# Changing a minibinder against a bacterial RES domain-containing protein

Target, a bacterial RES domain-containing protein: MTHEHLHVYEVRPRKDKRGVDLISDALPFGRLWYAGADAVANAIGYAEHRSRSHDAVIRVFDESSNVIETHEHKGDFKEW

Starting binder: MSKKELEKRFEKIVKKYEGRDSELAMAALHQLKSLSKADLSVREVAKSVLNLVKNAKKYDKELSKDLIALLEKALQ

Here is the predicted structure of the unmutated complex.
């Protein structure tokens, strides 16, 4: 029996200061780079849509690795 | 090659493989379009998308081959 998986995403500032990375074990192709003024919002939007059928948490970090935002949702197949 | 031309050629490859098991293609195109809007050179965009395509573990080898070839051309 496999564990039901909460999808956990992190949105972390890049060290080069050129945006954020969206990081998750739920992403089979590795992290995604978001740049520009809406980088954080776009990362969150992608994660929410991709994992819309799963319980998910998205944590946004500052440059000191403090969590500054937490976004949660429960999966819902009714939206399809 | 310009970012606009890279995006156009990338979209053609994605459409060639559009259908089942095309998540890599859609993720890579998503990255390409998103990064192309930023103040980044075409080489920086191509390098990032190339990393993503090469890190994919369970996707179509023919799709990956076509995408890698295009992205490597953009880096030259």
């Amino acid at each position: 029996m496999t564990h039901e998986h909460l999808h956990v995403y992190e949105v972390r500032p890049r060290k080069d200061k050129r945006g954020v990375d969206l990081i998750s074990d739920a992403l089979p192709f590795g992290r995604l780079w978001y740049a520009g003024a809406d980088a954080v919002a776009n990362a969150i939007g992608y994660a929410e849509h991709r994992s819309r059928s799963h319980d998910a948490v998205i944590r946004v970090f500052d440059e000191s690795s403090n969590v500054i935002e937490t976004h949660e949702h429960k999966g819902d197949f009714k939206e399809w | 090659m310009s970012k606009k031309e890279l995006e156009k050629r990338f979209e053609k490859i994605v459409k060639k493989y559009e259908g089942r098991d095309s998540e890599l293609a859609m993720a890579a195109l998503h990255q390409l379009k998103s990064l192309s809007k930023a103040d980044l050179s075409v080489r920086e965009v191509a390098k990032s998308v190339l990393n993503l395509v090469k890190n994919a573990k369970k996707y179509d080898k023919e799709l990956s081959k076509d995408l890698i070839a295009l992205l490597e051309k953009a880096l030259q």

All structures and outcomes here came from computed predictions, with no affinities measured.

## Design 1: Gln31Lys, Leu35Val and Leu52Phe

The predicted verdict on Gln31Lys, Leu35Val and Leu52Phe was a large setback from the starting binder, the first parent sequence. Binder Gln31 had lain against target Leu32 and Trp33 and hydrogen-bonded to the Trp33 backbone. Binder Leu35 had touched target Trp33, and Leu52 had met target Phe29 and Leu32. The variant could not be placed reliably, and no single change could be blamed.

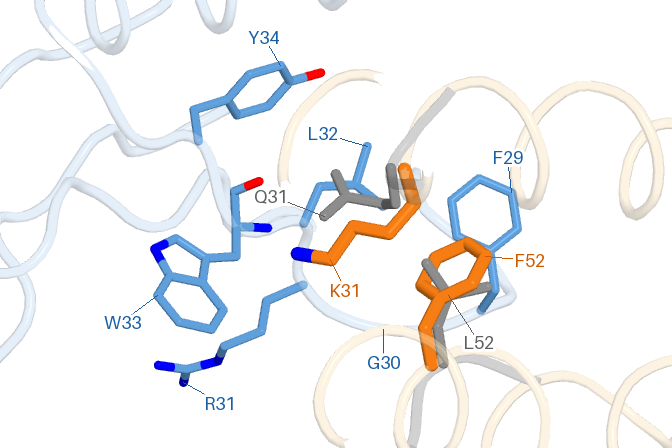
Gln31Lys and Leu52Phe are overlaid on the earlier pose near target Phe29, Leu32 and Trp33, with old side chains gray, new ones orange and target residues blue. Dashes in these pictures mark polar contacts in a single prediction; the text follows the consensus of the predictions, so the two can differ.

## Design 2: Leu35Ile

For Leu35Ile alone, the model returned severely impaired binding. Leucine in the binder's second helix had rested on target Trp33, whereas isoleucine gave no trustworthy pose. Both are hydrophobic and equal in size, so shape probably mattered: isoleucine branches closer to the backbone and suits a helix less well.

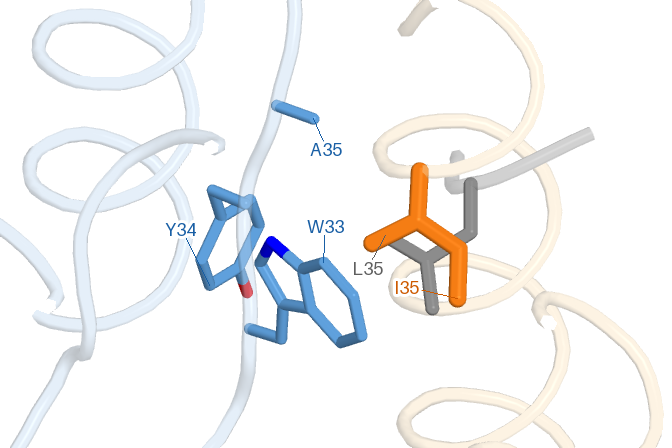
Leu35Ile is shown with target Trp33, Tyr34 and Ala35.

## Design 3: Ala27Glu

Honestly, Ala27Glu looked like an improvement in the prediction, and it entered the parent sequence. Alanine in the second helix had reached only target Phe29. Glutamate kept that contact, added target Leu32 and Tyr46, hydrogen-bonded to Tyr46 and formed a salt bridge with Arg50. Its methylenes likely suited the hydrophobic surface while its carboxylate found polar partners. Binder Leu24 and Ala56 also settled against target Phe29.

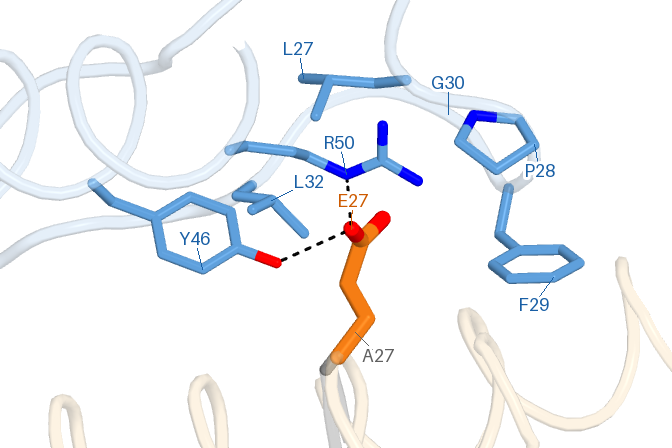
Ala27Glu is shown with target Phe29, Leu32, Tyr46 and Arg50.

## Design 4: Leu35Ser

When Leu35Ser was introduced into the new parent sequence, predicted binding declined sharply. Leucine had covered part of target Trp33, but serine made no lasting target contact. A small hydroxyl side chain was presumably a poor substitute beside that broad indole ring.

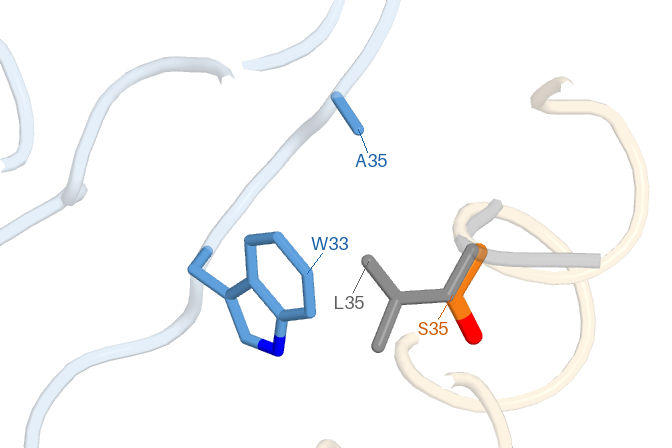
Leu35Ser is shown with target Trp33 and Ala35.

## Design 5: His30Asn

Given His30Asn, the binder was expected to bind far worse. Histidine in the second helix had nestled against target Tyr34 and Tyr46, with a hydrogen bond to Tyr34. Asparagine only grazed them, suggesting that hydrogen-bonding ability was not enough without the ring's reach and surface. Binder Glu23 also lost touch with target Phe29, as did binder Leu52 with target Leu32.

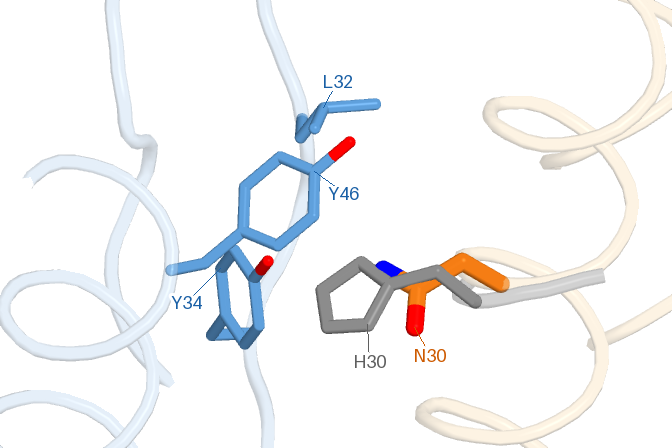
His30Asn is shown with target Leu32, Tyr34 and Tyr46.

## Design 6: Ser48Glu and Leu52Ile

In summary, Ser48Glu with Leu52Ile was a predicted setback. Both sat in the binder's third helix. Glu48 kept serine's contact with target Trp33 and added a salt bridge to Arg31, while Ile52 retained target Phe29 but lost Leu32. Elsewhere, binder Glu27 reached target Pro28, and target Phe29 gained binder Ala28 but lost Glu23. The effects of the two changes could not be separated.

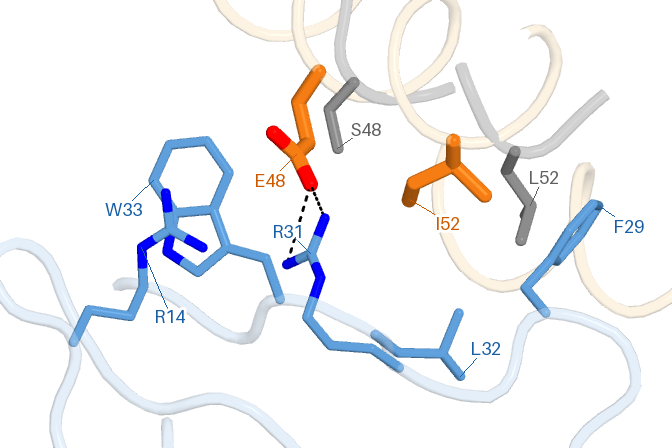
Ser48Glu and Leu52Ile are shown with target Phe29, Arg31, Leu32 and Trp33.

## Design 7: Leu35Ser, Lys37Gln and Leu40Val

The model's output for Leu35Ser, Lys37Gln and Leu40Val was greatly impaired binding. Binder positions 35 and 40 both still touched target Trp33, and position 37 had no stable target partner before or after. These contacts did not explain the drop, though Leu35Ser had already been very costly alone.

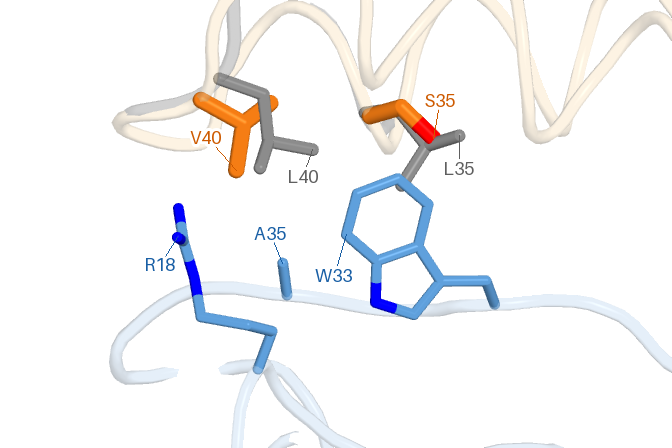
Leu35Ser and Leu40Val are shown with target Arg18, Trp33 and Ala35.

## Design 8: Gln31Ser and Ala56Ile

Frankly, Gln31Ser with Ala56Ile looked like a big step backward in the model, and no dependable pose emerged. Serine may have been too short to reproduce glutamine's hydrogen bond to the target Trp33 backbone. Alternatively, isoleucine may have crowded target Phe29, which the binder's small loop residue Ala56 had touched.

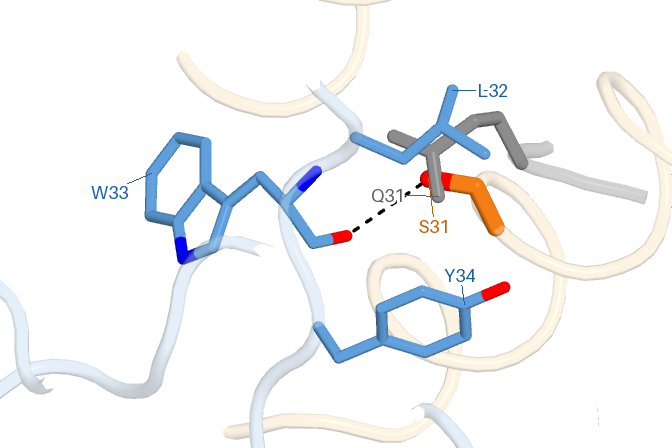
Gln31Ser is shown with target Leu32, Trp33 and Tyr34.

## Design 9: Ser34Leu

When Ser34Leu went into the parent sequence, computed binding fell steeply. Both serine and leucine contacted target Tyr34 from the second helix, while binder Glu23 lost target Phe29. That hardly accounted for the decline, although space for a larger side chain may have been limited.

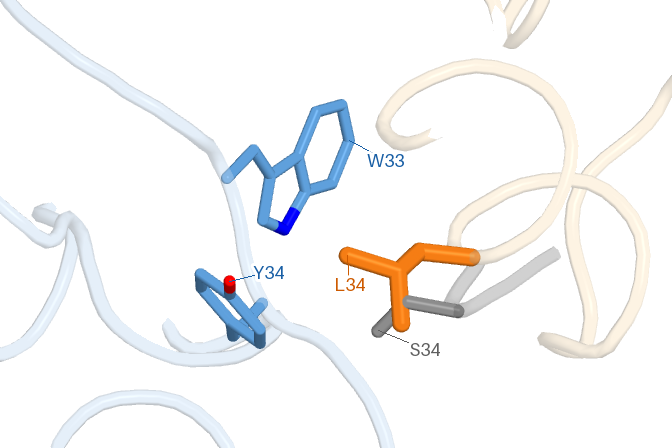
Ser34Leu is shown with target Trp33 and Tyr34.

## Design 10: Glu27Trp and Leu52Glu

With Glu27Trp and Leu52Glu, the binder was predicted to bind much worse, and its placement became uncertain. Tryptophan could not supply the salt bridge that binder Glu27 had made with target Arg50. Meanwhile, Glu52 put a charge where leucine had met hydrophobic target Phe29 and Leu32. Either could have done the damage.

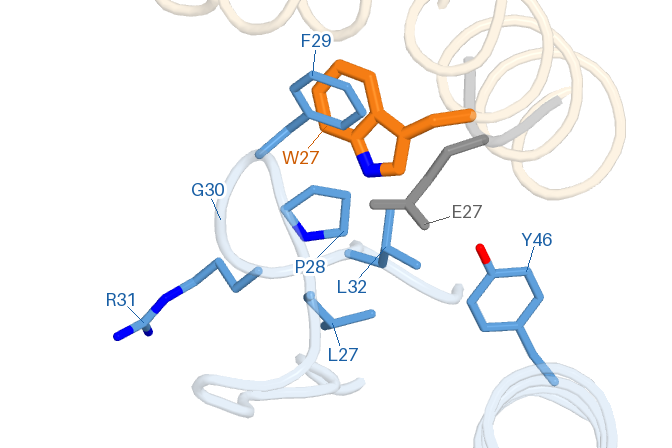
Glu27Trp is shown with target Pro28, Phe29, Leu32 and Tyr46.

## Design 11: Ser22Glu, Leu40Val and Ser48Glu

The computed verdict on Ser22Glu, Leu40Val and Ser48Glu was an improvement, and all three joined the parent sequence. Binder position 22 made no persistent target contact either way, and Val40 in the loop preserved leucine's contact with target Trp33. Binder Glu48 again touched that tryptophan and paired with target Arg31.

Binder Glu23 and Leu24 gained target Pro28, and Glu27 gained target Leu27. Binder Glu23 lost target Phe29 and Leu52 lost target Leu32, so neither contact seemed essential. The new salt bridge was a plausible contributor, but none of these changes was tested alone.

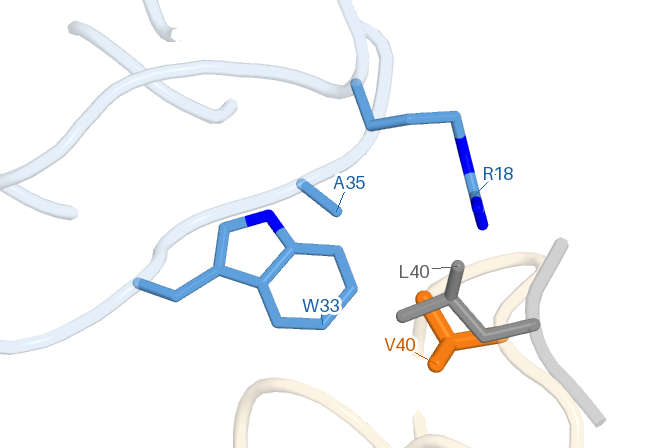
Leu40Val is shown with target Arg18, Trp33 and Ala35.

## Design 12: Gln31Val, Ser34Phe and Asn51Ser

For Gln31Val, Ser34Phe and Asn51Ser, the model reported heavily impaired binding in a different pose. Binder position 31 left target Leu32 and Trp33, including the backbone hydrogen bond, for Tyr46, His49 and Trp80. Binder Ser34 had leaned on target Tyr34, whereas Phe34 made a backbone hydrogen bond with it and met Asn42, Gly45, Tyr46 and His49. Position 51 stayed without a steady partner. Losing glutamine's amide, adding a bulky ring, or both may have disfavored the original fit.

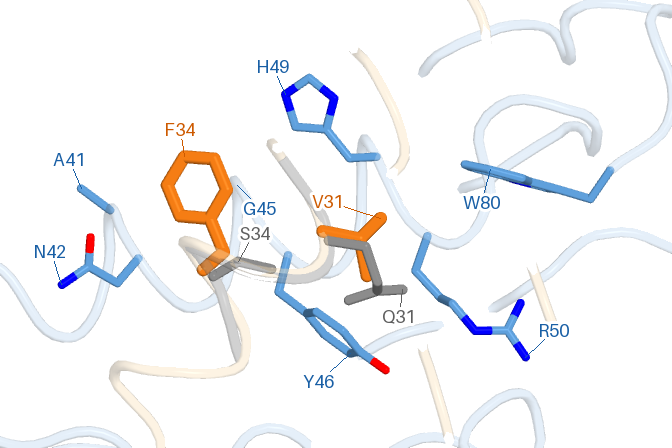
Gln31Val and Ser34Phe are shown near target Asn42, Tyr46, His49 and Trp80, with the old binder overlaid on the variant's pose.

## Design 13: Leu35Ser

Honestly, Leu35Ser in the updated parent sequence looked like a major step backward in the prediction. Serine retained leucine's contact with target Trp33 here, but binder Glu27 lost its contact with target Leu27, its hydrogen bond to the Phe29 backbone and its salt bridge to Arg50. Leucine may therefore have helped seat the whole helix.

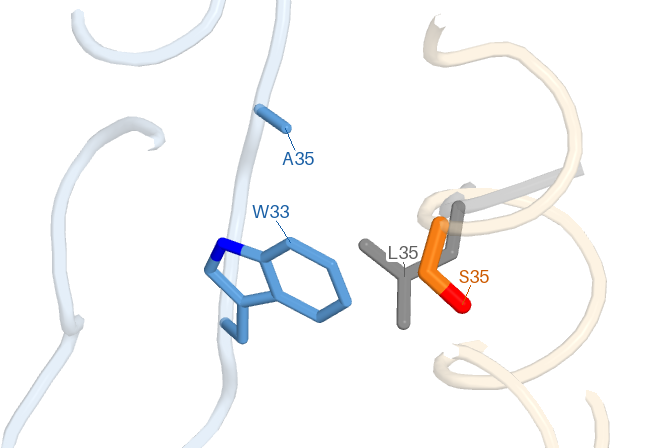
Leu35Ser is shown beside target Trp33 and Ala35.

## Design 14: Val53Ile and Tyr59Val

When Val53Ile and Tyr59Val were introduced, predicted binding improved, and both were kept in the parent sequence. Position 53 in the third helix only brushed target Phe29 before and after. The binder's loop residue Tyr59 had also skimmed that ring, while Val59 had no regular target contact. Binder Leu24 lost target Pro28. The contacts left this gain unexplained.

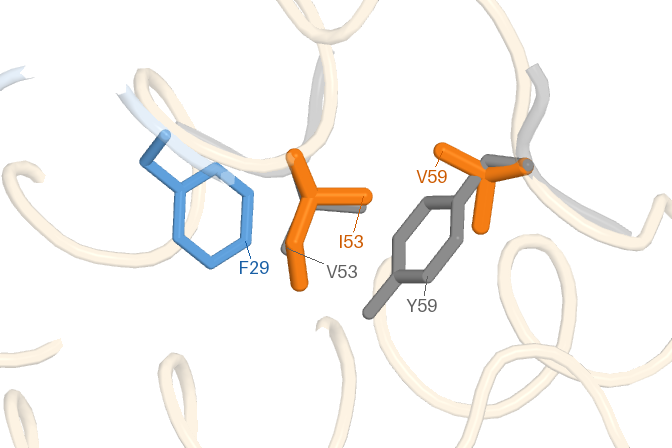
Val53Ile and Tyr59Val are shown with target Phe29.

## Design 15: Glu48Trp

Given Glu48Trp, the binder was expected to bind about the same, so the parent sequence kept glutamate. Tryptophan gave up the salt bridge to target Arg31, stayed against Trp33 and added Leu32. Extra hydrophobic contact may have offset the lost charge pair.

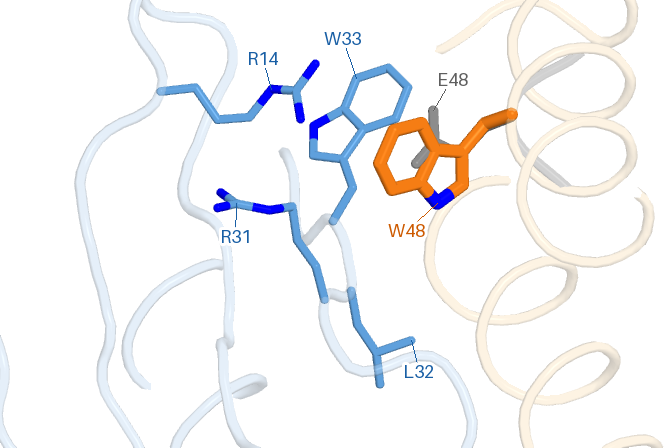
Glu48Trp is shown with target Arg31, Leu32 and Trp33.

## Design 16: Leu52Glu

In short, Leu52Glu was a large predicted setback. Glutamate touched target Phe29 just as leucine had, and binder Ile53 gained firmer contact with that ring, while binder Ser34 lost target Tyr34. The likely cost was stripping water from a carboxylate beside a nonpolar surface.

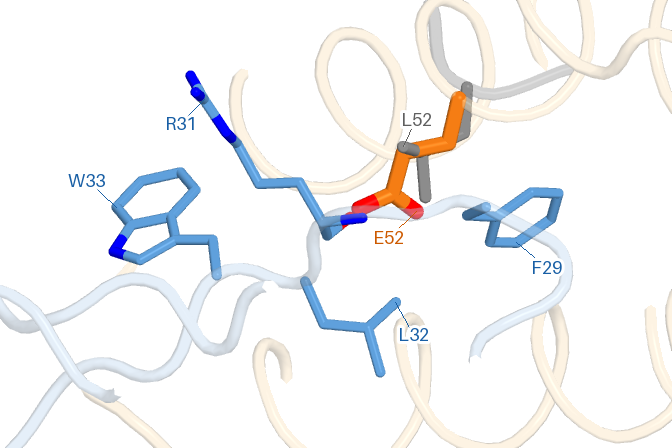
Leu52Glu is shown with target Phe29, Arg31, Leu32 and Trp33.

## The resulting binder

Design 14 was the best overall, with far better predicted binding than the start. It carried Ser22Glu, Ala27Glu, Leu40Val, Ser48Glu, Val53Ile and Tyr59Val, and its interface was modelled with confidence.

Final sequence: MSKKELEKRFEKIVKKYEGRDEELAMEALHQLKSLSKADVSVREVAKEVLNLIKNAKKVDKELSKDLIALLEKALQ

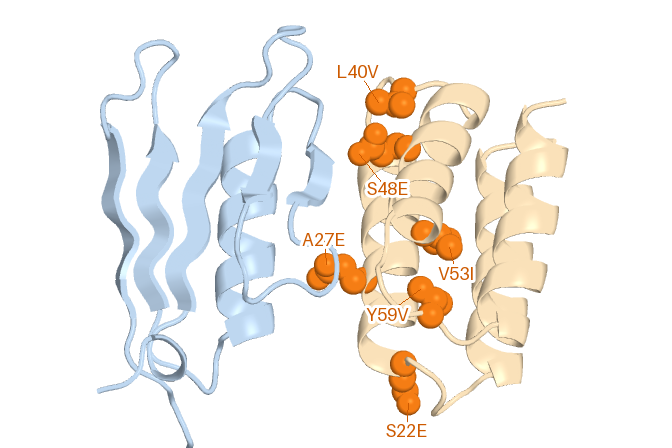
The whole final complex is shown with the target pale blue, the binder pale orange and side chains that differ from the start as orange spheres.

## What this target wanted

The predictions favored an interface carried by the binder's second helix. That meant glutamate at 27 for target Tyr46 and Arg50, histidine at 30 for target Tyr34 and Tyr46, and leucine at 35 for target Trp33. Glutamine at 31 also appeared valuable for its hydrogen bond to the target backbone, though it was never changed alone.

On the third helix, they favored leucine at 52 against target Phe29. Position 48 was more tolerant, accepting either glutamate for target Arg31 or tryptophan for target Leu32 and Trp33.

They argued against isoleucine or serine at 35, asparagine at 30, bulk at 34 and a negative charge at 52. Added charge fared well where an opposite charge was within reach, while the leucines facing the target's aromatic rings were best left in place.